# Mutating a minibinder against the serine/threonine phosphatase Stp

The target was the serine/threonine phosphatase Stp from Actinomyces.

Target sequence: MTDAAWAGVAHRAGGQAQDDAAQGADQMAGEYPGAMTHPTVVGAATDVGRLRTVNEDGCIAISPVFIVVDGMGGHAAGQAASRAAIEALHSLVGVPITSIDQVVDAVAAAQAAIVSIPSHAAFLPGATVAGAVIAELPDPDPLQPPQSTWLVFNIGDARVYLLRYNILSQITRDHSQVQVLIDSGELTAQQARRDPRRNVVTRALGGGIADTAIPDLYTLAVEPGDRLLVCSDGLSDELDDEALATILAAGFPAQRTAELLVAASLEEGGHDNTTALVVDVPLPEHR

Starting binder: MEEFADFLGFSFQFIDRDGDTEFILFRLDPSSFDDDDDDAVILVLSLSKNDRFRVYLIKGDKIHIYKTDDPDDLPDLLQKALDKLKS

A model of the two together, with the target as the first chain:
Amino acid sequence: MTDAAWAGVAHRAGGQAQDDAAQGADQMAGEYPGAMTHPTVVGAATDVGRLRTVNEDGCIAISPVFIVVDGMGGHAAGQAASRAAIEALHSLVGVPITSIDQVVDAVAAAQAAIVSIPSHAAFLPGATVAGAVIAELPDPDPLQPPQSTWLVFNIGDARVYLLRYNILSQITRDHSQVQVLIDSGELTAQQARRDPRRNVVTRALGGGIADTAIPDLYTLAVEPGDRLLVCSDGLSDELDDEALATILAAGFPAQRTAELLVAASLEEGGHDNTTALVVDVPLPEHR
Amino acid sequence: MEEFADFLGFSFQFIDRDGDTEFILFRLDPSSFDDDDDDAVILVLSLSKNDRFRVYLIKGDKIHIYKTDDPDDLPDLLQKALDKLKS
Repeated sequence: MTDAAWAGVAHRAGGQAQDDAAQGADQMAGEYPGAMTHPTVVGAATDVGRLRTVNEDGCIAISPVFIVVDGMGGHAAGQAASRAAIEALHSLVGVPITSIDQVVDAVAAAQAAIVSIPSHAAFLPGATVAGAVIAELPDPDPLQPPQSTWLVFNIGDARVYLLRYNILSQITRDHSQVQVLIDSGELTAQQARRDPRRNVVTRALGGGIADTAIPDLYTLAVEPGDRLLVCSDGLSDELDDEALATILAAGFPAQRTAELLVAASLEEGGHDNTTALVVDVPLPEHR
Repeated sequence: MEEFADFLGFSFQFIDRDGDTEFILFRLDPSSFDDDDDDAVILVLSLSKNDRFRVYLIKGDKIHIYKTDDPDDLPDLLQKALDKLKS
């Protein structure tokens, strides 16, 4: 299935049992030479939702690259933007990631690709992006070896969360009007979830937003047992942090967890396109 | 909550805390009679101080979330989850 930048998650038209558990393991974890100390297992799920007719989300779920793009700008514009961004971000796949600049350059290429799509007042291709890569970044102490590092990035309100020690944390900070109001103390996070401005982003790729497309960047050491969630706002708008943490911590494999997250979002309303990548760093096995 | 585990006839797993919220997880494995099926049924109670009570039912590829602000409703939420297990 070659629309297949989607890591094997597909919209099912016929009710067949597609993508079964065959997609469940990130079978590419062992194929990445010079990859980090531990392979990852990724699950991916996406759904158009109950109200939309086109899925404008895109994703890359090819270890060690895990990215969600949420297209916007109306029907075909959002889909064109997400596809263009995903094509550009694929430059991160299949190469060792050893510097932050590789991510910055890939995001700049995604911006350039979206901006080059012909546009007008009623057709403004744009996208938000959130992602994580496992990188081997140089240690500030040159006597220490590089460590496997989550290099996390975002523009907009797609998100990356980390479940570690049974605690869910949002790693990325949303570029949204409600986030500004939360930071100023004018809204609580709970109030923001019901605020009519919650869908207004302050930064994006393309979309007529004046932005240099420099993503926010976060680094933290990879630890065995980590579970990462990369998602579009269609997931996090429907499911609060408690629901996310509960499903992520329920003990299911990554693929099934991604499917449960999307199913729960649909059960809660399914107002938007919904995409979830769940990434596991397995505990070391003792042989 | 031990009485709840006995009512369901399955193993109590743990209590966890995240801020003001306590989570109580019950795993209803297919009993030993169902052997090699990995599809455990998970029931999670979420008990937040002052606020919210939730029952999460995870069965197969589905999840159902039942919510109340009133602790007196909790038995009804549990019953909804149990009724859903039968479907």

None of these binders was made or assayed, and every structure and binding effect described here is a prediction.

## The first strand and a binder loop

S48N left predicted binding essentially unchanged. Neither serine nor asparagine in this binder loop held a steady contact with the target. Elsewhere, binder Ile15 reached the target's Ala245 and binder Arg17 formed a salt bridge with its Asp241, to no clear benefit. The starting design remained the parent sequence.

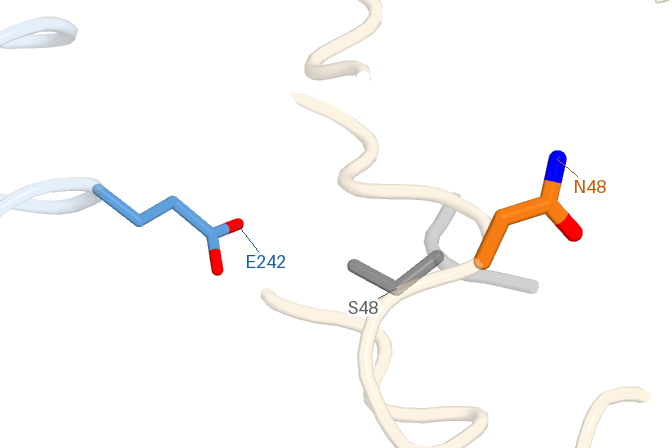
S48N near the target's Glu242, with the old side chain in gray, the new one in orange and the target in blue. Dashes in these pictures mark polar contacts in a single prediction; the text counts only contacts that most of the models share.

D18V made a far better predicted binder. The aspartate in the binder's first strand had no steady partner, whereas valine nestled against the target's Leu163, Asn166, Ile167 and Ala245. The pose shifted, letting the binder's Arg17 and Gly19 make backbone hydrogen bonds with target Asn166. A small hydrophobic side chain probably suited this largely nonpolar patch better than a charge that is costly to bury. This mutant became the parent sequence.

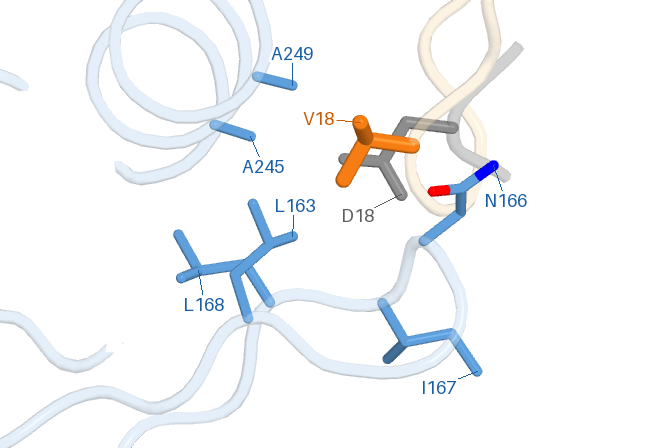
D18V among target Leu163, Asn166, Ile167, Leu168, Ala245 and Ala249, with the old binder laid onto the new pose.

## The sheet facing the target's helices

S46A+D61M+I63V+K67R was a far poorer predicted binder. On the binder, position 46 stayed marginal, Arg67 kept the salt bridge to target Glu268, and Met61 gained packing on target Arg256, Glu259 and Leu260. However, the shorter Val63 no longer reached target Ala263, and the first strand's Arg17 and Gly19 lost their hydrogen bonds to target Asn166. Those losses may have outweighed the new packing, though no single mutation could be blamed.

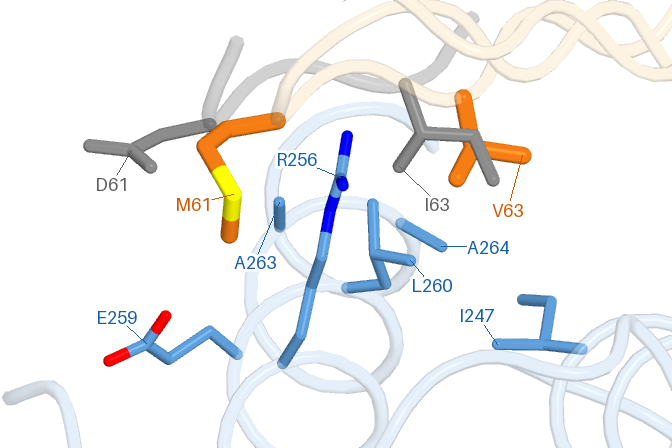
I63V and D61M beside target Ile247, Arg256, Glu259, Leu260, Ala263 and Ala264.

With G19Y+L25F+R54Y+K62N, predicted binding was much poorer, and the binder could not be placed reliably. In the parent sequence, Gly19 had bonded to the backbone of target Asn166, Leu25 had rested on target Ala250, and Lys62 had only grazed the surface. Binder Arg54, in the fourth strand, had paired with the target's Asp240 and Glu242. Losing that positive charge or crowding the close contacts could each have contributed.

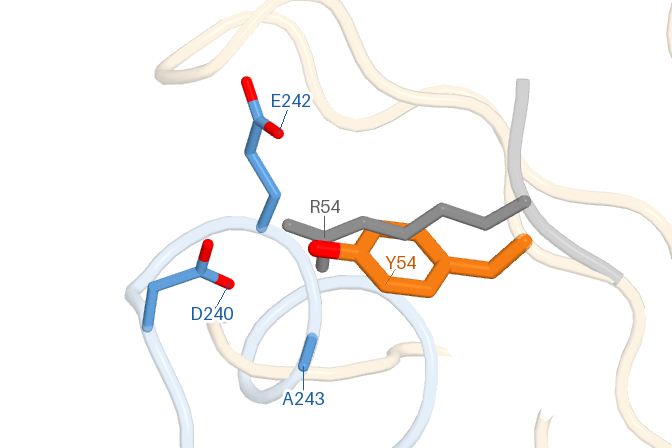
R54Y by target Asp240, Glu242 and Ala243, with the mutant laid onto the earlier pose.

R17A+D51E+R54N+Y56K also gave a far poorer predicted binder, with no dependable docking. Binder Asp51 had been uninvolved, and Arg17 had bonded through the backbone. The likelier trouble lay in the fourth strand, where asparagine could not replace Arg54's salt bridges and lysine put a charge where Tyr56 had covered the target's Ala243 and Thr246.

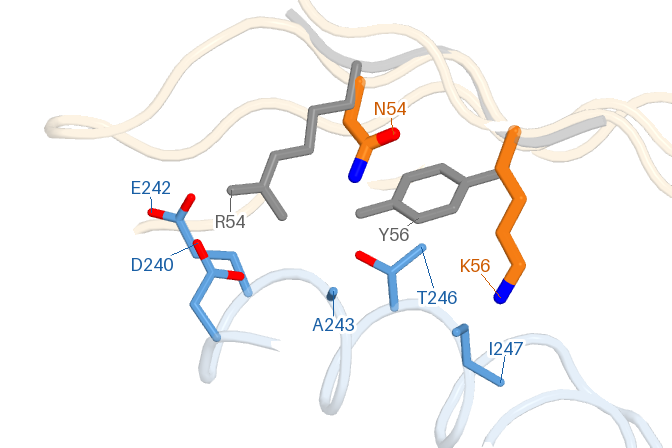
Y56K and R54N over target Asp240, Glu242, Ala243, Thr246 and Ile247, with the mutant laid onto the earlier pose.

The G19H+R54N+Y56L+I58L mutant was a much poorer predicted binder and had no trustworthy pose. The leucines kept the binder's fourth strand hydrophobic but reshaped it, both at Tyr56 and where Ile58 had met target Phe252 and Leu260. Since the binder's Gly19 and Arg54 went too, the leucines could not be judged separately.

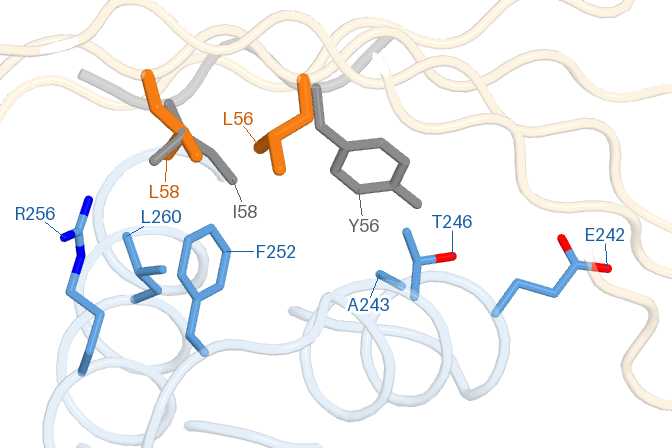
Y56L and I58L against target Glu242, Ala243, Thr246, Phe252, Arg256 and Leu260, with the mutant laid onto the earlier pose.

D16W+F23A+I42L+R54K produced a far poorer predicted binder. Binder Lys54 preserved the salt bridges to target Asp240 and Glu242, but Trp16 merely brushed the surface where aspartate had hydrogen-bonded to target Asn166. Binder Ala23 gave up the phenylalanine's packing on target Ala249 and Ala250, and Leu42 traded target Phe252 for Ala250. Keeping the charge at 54 was evidently not enough in this combination.

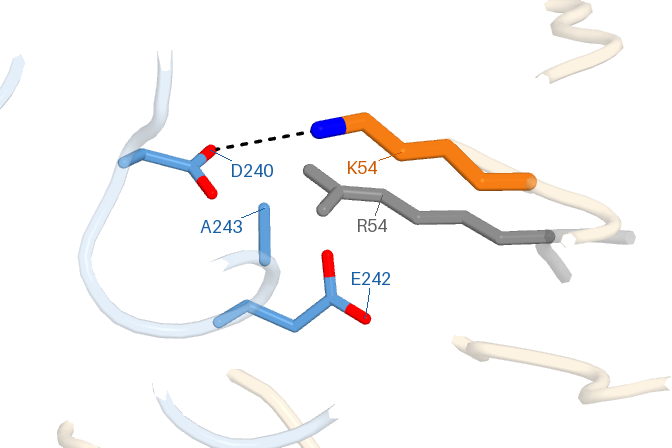
R54K facing target Asp240, Glu242 and Ala243.

## Loops and the ends of the sheet

D38F was a poorer predicted binder. Neither side chain in this acidic binder loop engaged the target steadily, although binder Ser48 lost its packing on target Glu242. The contacts did not really explain the decline.

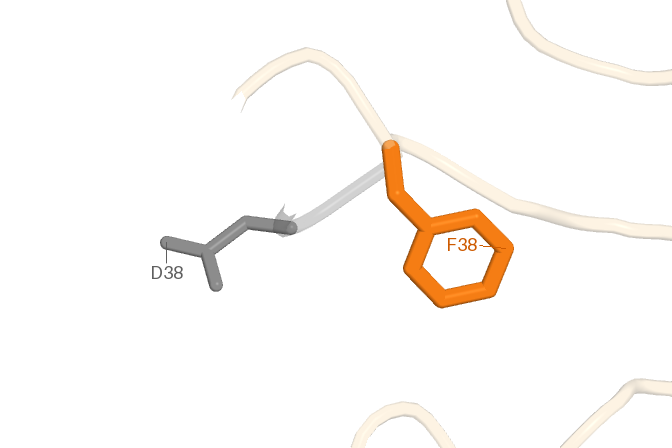
D38F, with no target residue close enough to draw.

D16Y+D61L+K67R+L85V yielded a better predicted binder. Where binder Asp16 had hydrogen-bonded to target Asn166, tyrosine lay across Asn166, Ala245 and Thr246 and hydrogen-bonded to Thr246 and the Glu242 backbone. Binder Leu61 packed on target Glu259, Arg67 retained the salt bridge to target Glu268, and helical position 85 stayed out of contact.

The pose shifted again. Binder Arg17 now paired backbone to backbone with target Asn166, Phe14 met target Ala249, and Val18 left target Ile167 and Ala245 for Asp241. The tyrosine, offering both a ring and a hydroxyl, was a plausible contributor but was never tried alone. All four mutations entered the parent sequence.

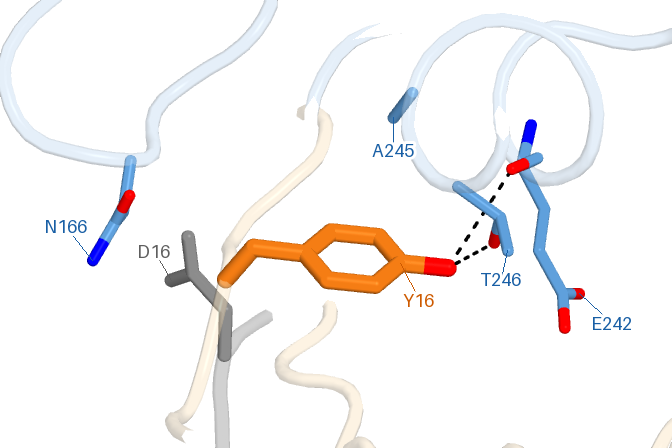
D16Y against target Asn166, Glu242, Ala245 and Thr246, with the old binder laid onto the new pose.

S48N, tried on this new background, was neither a better nor a poorer predicted binder. The loop position again had no steady partner, and a new salt bridge from binder Arg52 to target Glu242 brought no evident gain. Serine stayed.

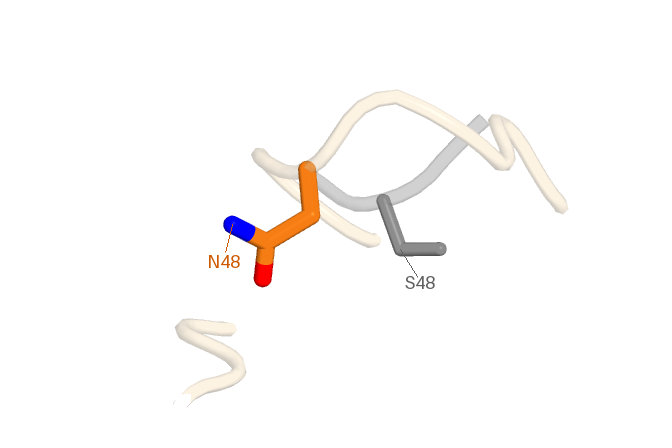
S48N, with no target residue within drawing range.

Predicted binding was far poorer for F14L+R27L+Y56V+H64R. Binder Leu14 and Val56 only skimmed target Ala249 and Thr246, where the aromatic rings had packed, and Leu27 could not reproduce the arginine's hydrogen bond to the backbone of target Ala250. Binder Arg64 turned a hydrogen bond with target Glu267 into a salt bridge, which apparently could not compensate for the smaller side chains elsewhere.

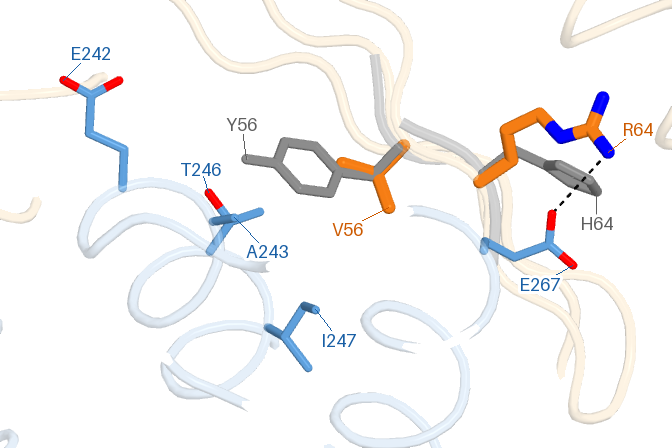
Y56V and H64R with target Glu242, Ala243, Thr246, Ile247 and Glu267.

H64K alone made a poorer predicted binder. In the binder's fifth strand, histidine had hydrogen-bonded to target Glu267, while lysine only lay against it despite the complementary charge. Other contacts appeared, but binder Tyr16 lost its bond to the target's Glu242 backbone, as it had in the mutant carrying Arg64. The compact histidine may have fitted better than a long, flexible cation.

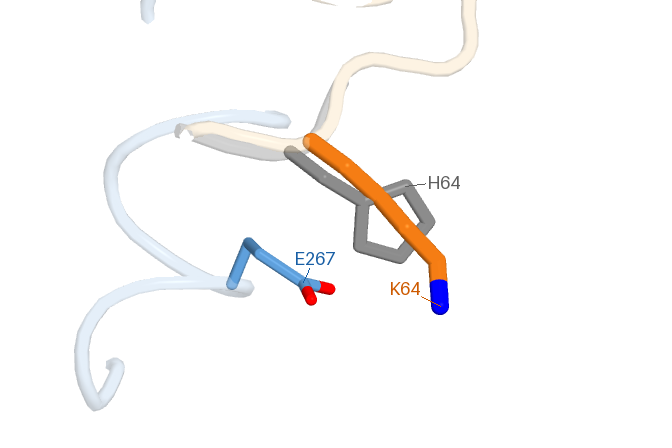
H64K next to target Glu267.

## The first strand and the supporting fold

Y16F+G19N+R27M+R54H proved a far poorer predicted binder. Binder Phe16 kept the ring packing but, lacking a hydroxyl, lost the hydrogen bonds to target Glu242 and Thr246. Binder Met27 dropped the bond to target Ala250, His54 dropped the salt bridges to target Asp240 and Glu242, and Asn19 remained peripheral. The combined loss of polar anchors probably accounted for the result.

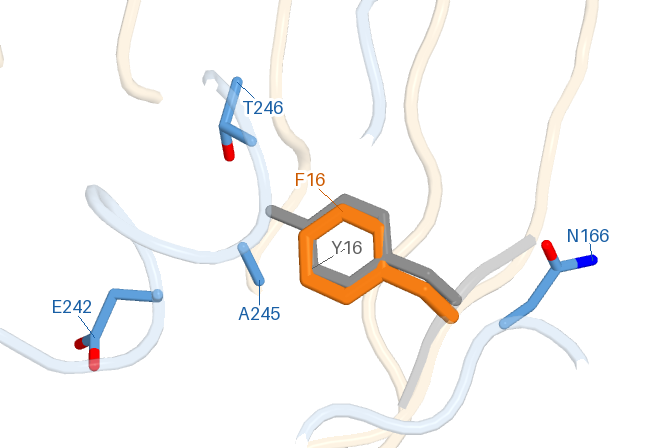
Y16F against target Asn166, Glu242, Ala245 and Thr246.

L82I gave a much poorer predicted binder. This position in the binder's second helix had no steady target contact with either residue, yet binder Tyr16 and Asp38 lost hydrogen bonds to target Glu242 and Arg256, respectively. Isoleucine's β-branch may have disturbed the helix and its packing within the binder, though the interface contacts could not establish that.

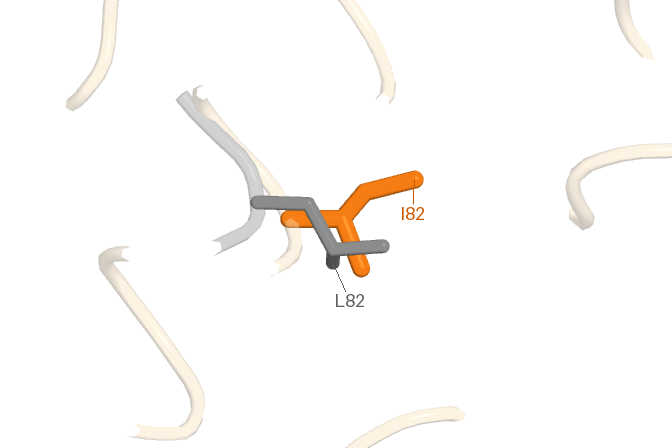
L82I, with no target residue near enough to show.

I15L+V18K+F23D+R54Y was a far poorer predicted binder whose placement was uncertain. Binder Ile15 had been marginal, but Val18, Phe23 and Arg54 had all met the target's acidic stretch from Asp240 to Glu242. Aspartate at 23 would probably be repelled there, and tyrosine at 54 removed a counter-charge. Any attraction from Lys18 did not rescue the mutant.

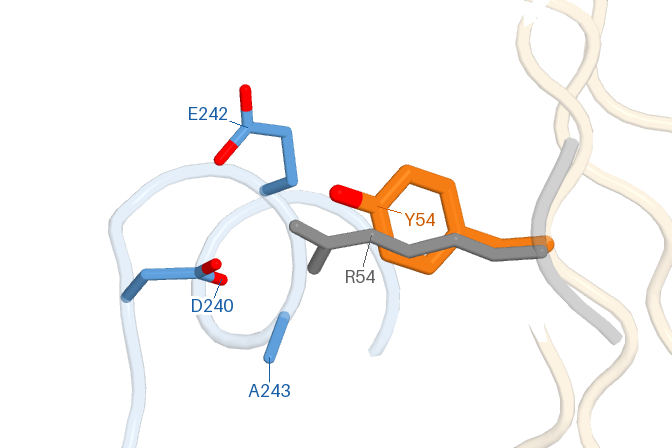
R54Y near target Asp240, Glu242 and Ala243.

V18H resulted in a far poorer predicted binder. The histidine kept valine's packing on target Asp241 and added hydrogen bonds to it and to the backbone of target Leu168, so the contacts alone did not explain the drop. Burying a larger, polar ring may have cost more than those bonds returned.

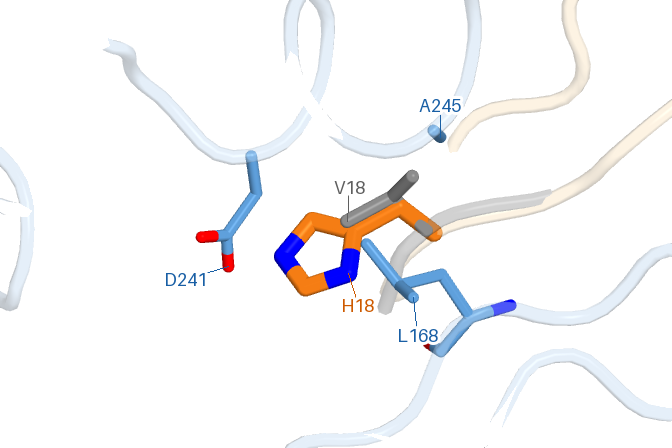
V18H among target Leu168, Asp241 and Ala245.

## What the target wants from a binder

The best design carried D16Y+D18V+D61L+K67R+L85V and was a far better predicted binder than the start, with a confidently modelled interface.

Final binder: MEEFADFLGFSFQFIYRVGDTEFILFRLDPSSFDDDDDDAVILVLSLSKNDRFRVYLIKGLKIHIYRTDDPDDLPDLLQKALDKVKS

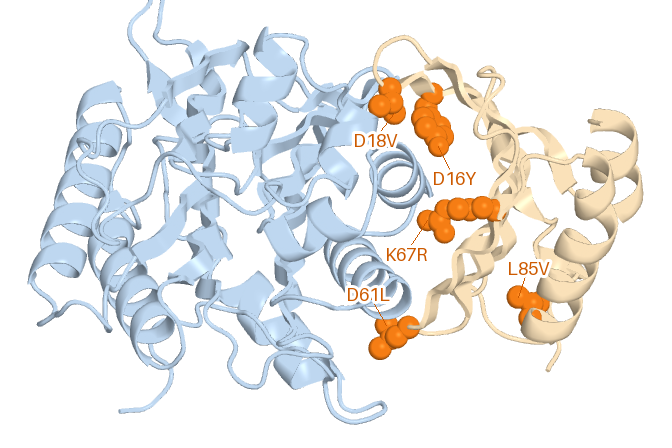
The final complex, with the target in pale blue, the binder in pale orange and the side chains that differ from the start as orange spheres.

The predictions favored a first strand that paired through Arg17 with the backbone of target Asn166 and Leu168. Beside it, a small hydrophobic valine at binder position 18 had the clearest support, while tyrosine at 16 supplied packing and hydrogen bonds to the target helix bearing Glu242 and Thr246.

Across the sheet, the favored design kept aromatics at binder positions 14, 23 and 56 and isoleucines at 58 and 63 over the target's helices and Phe252. Its polar anchors were Arg54 for target Asp240 and Glu242, Arg27 for the Ala250 backbone, His64 for Glu267, and a positive residue at 67 for Glu268. Most of these preferences rested on contacts and combined mutations, so their individual weights remained uncertain.

The predictions argued against polar or charged residues at binder position 18, lysine at 64, and combinations that shrank the aromatics or replaced Arg54. They also favored leaving binder Asp38 and Leu82 alone, even though neither had a steady target contact when it was mutated.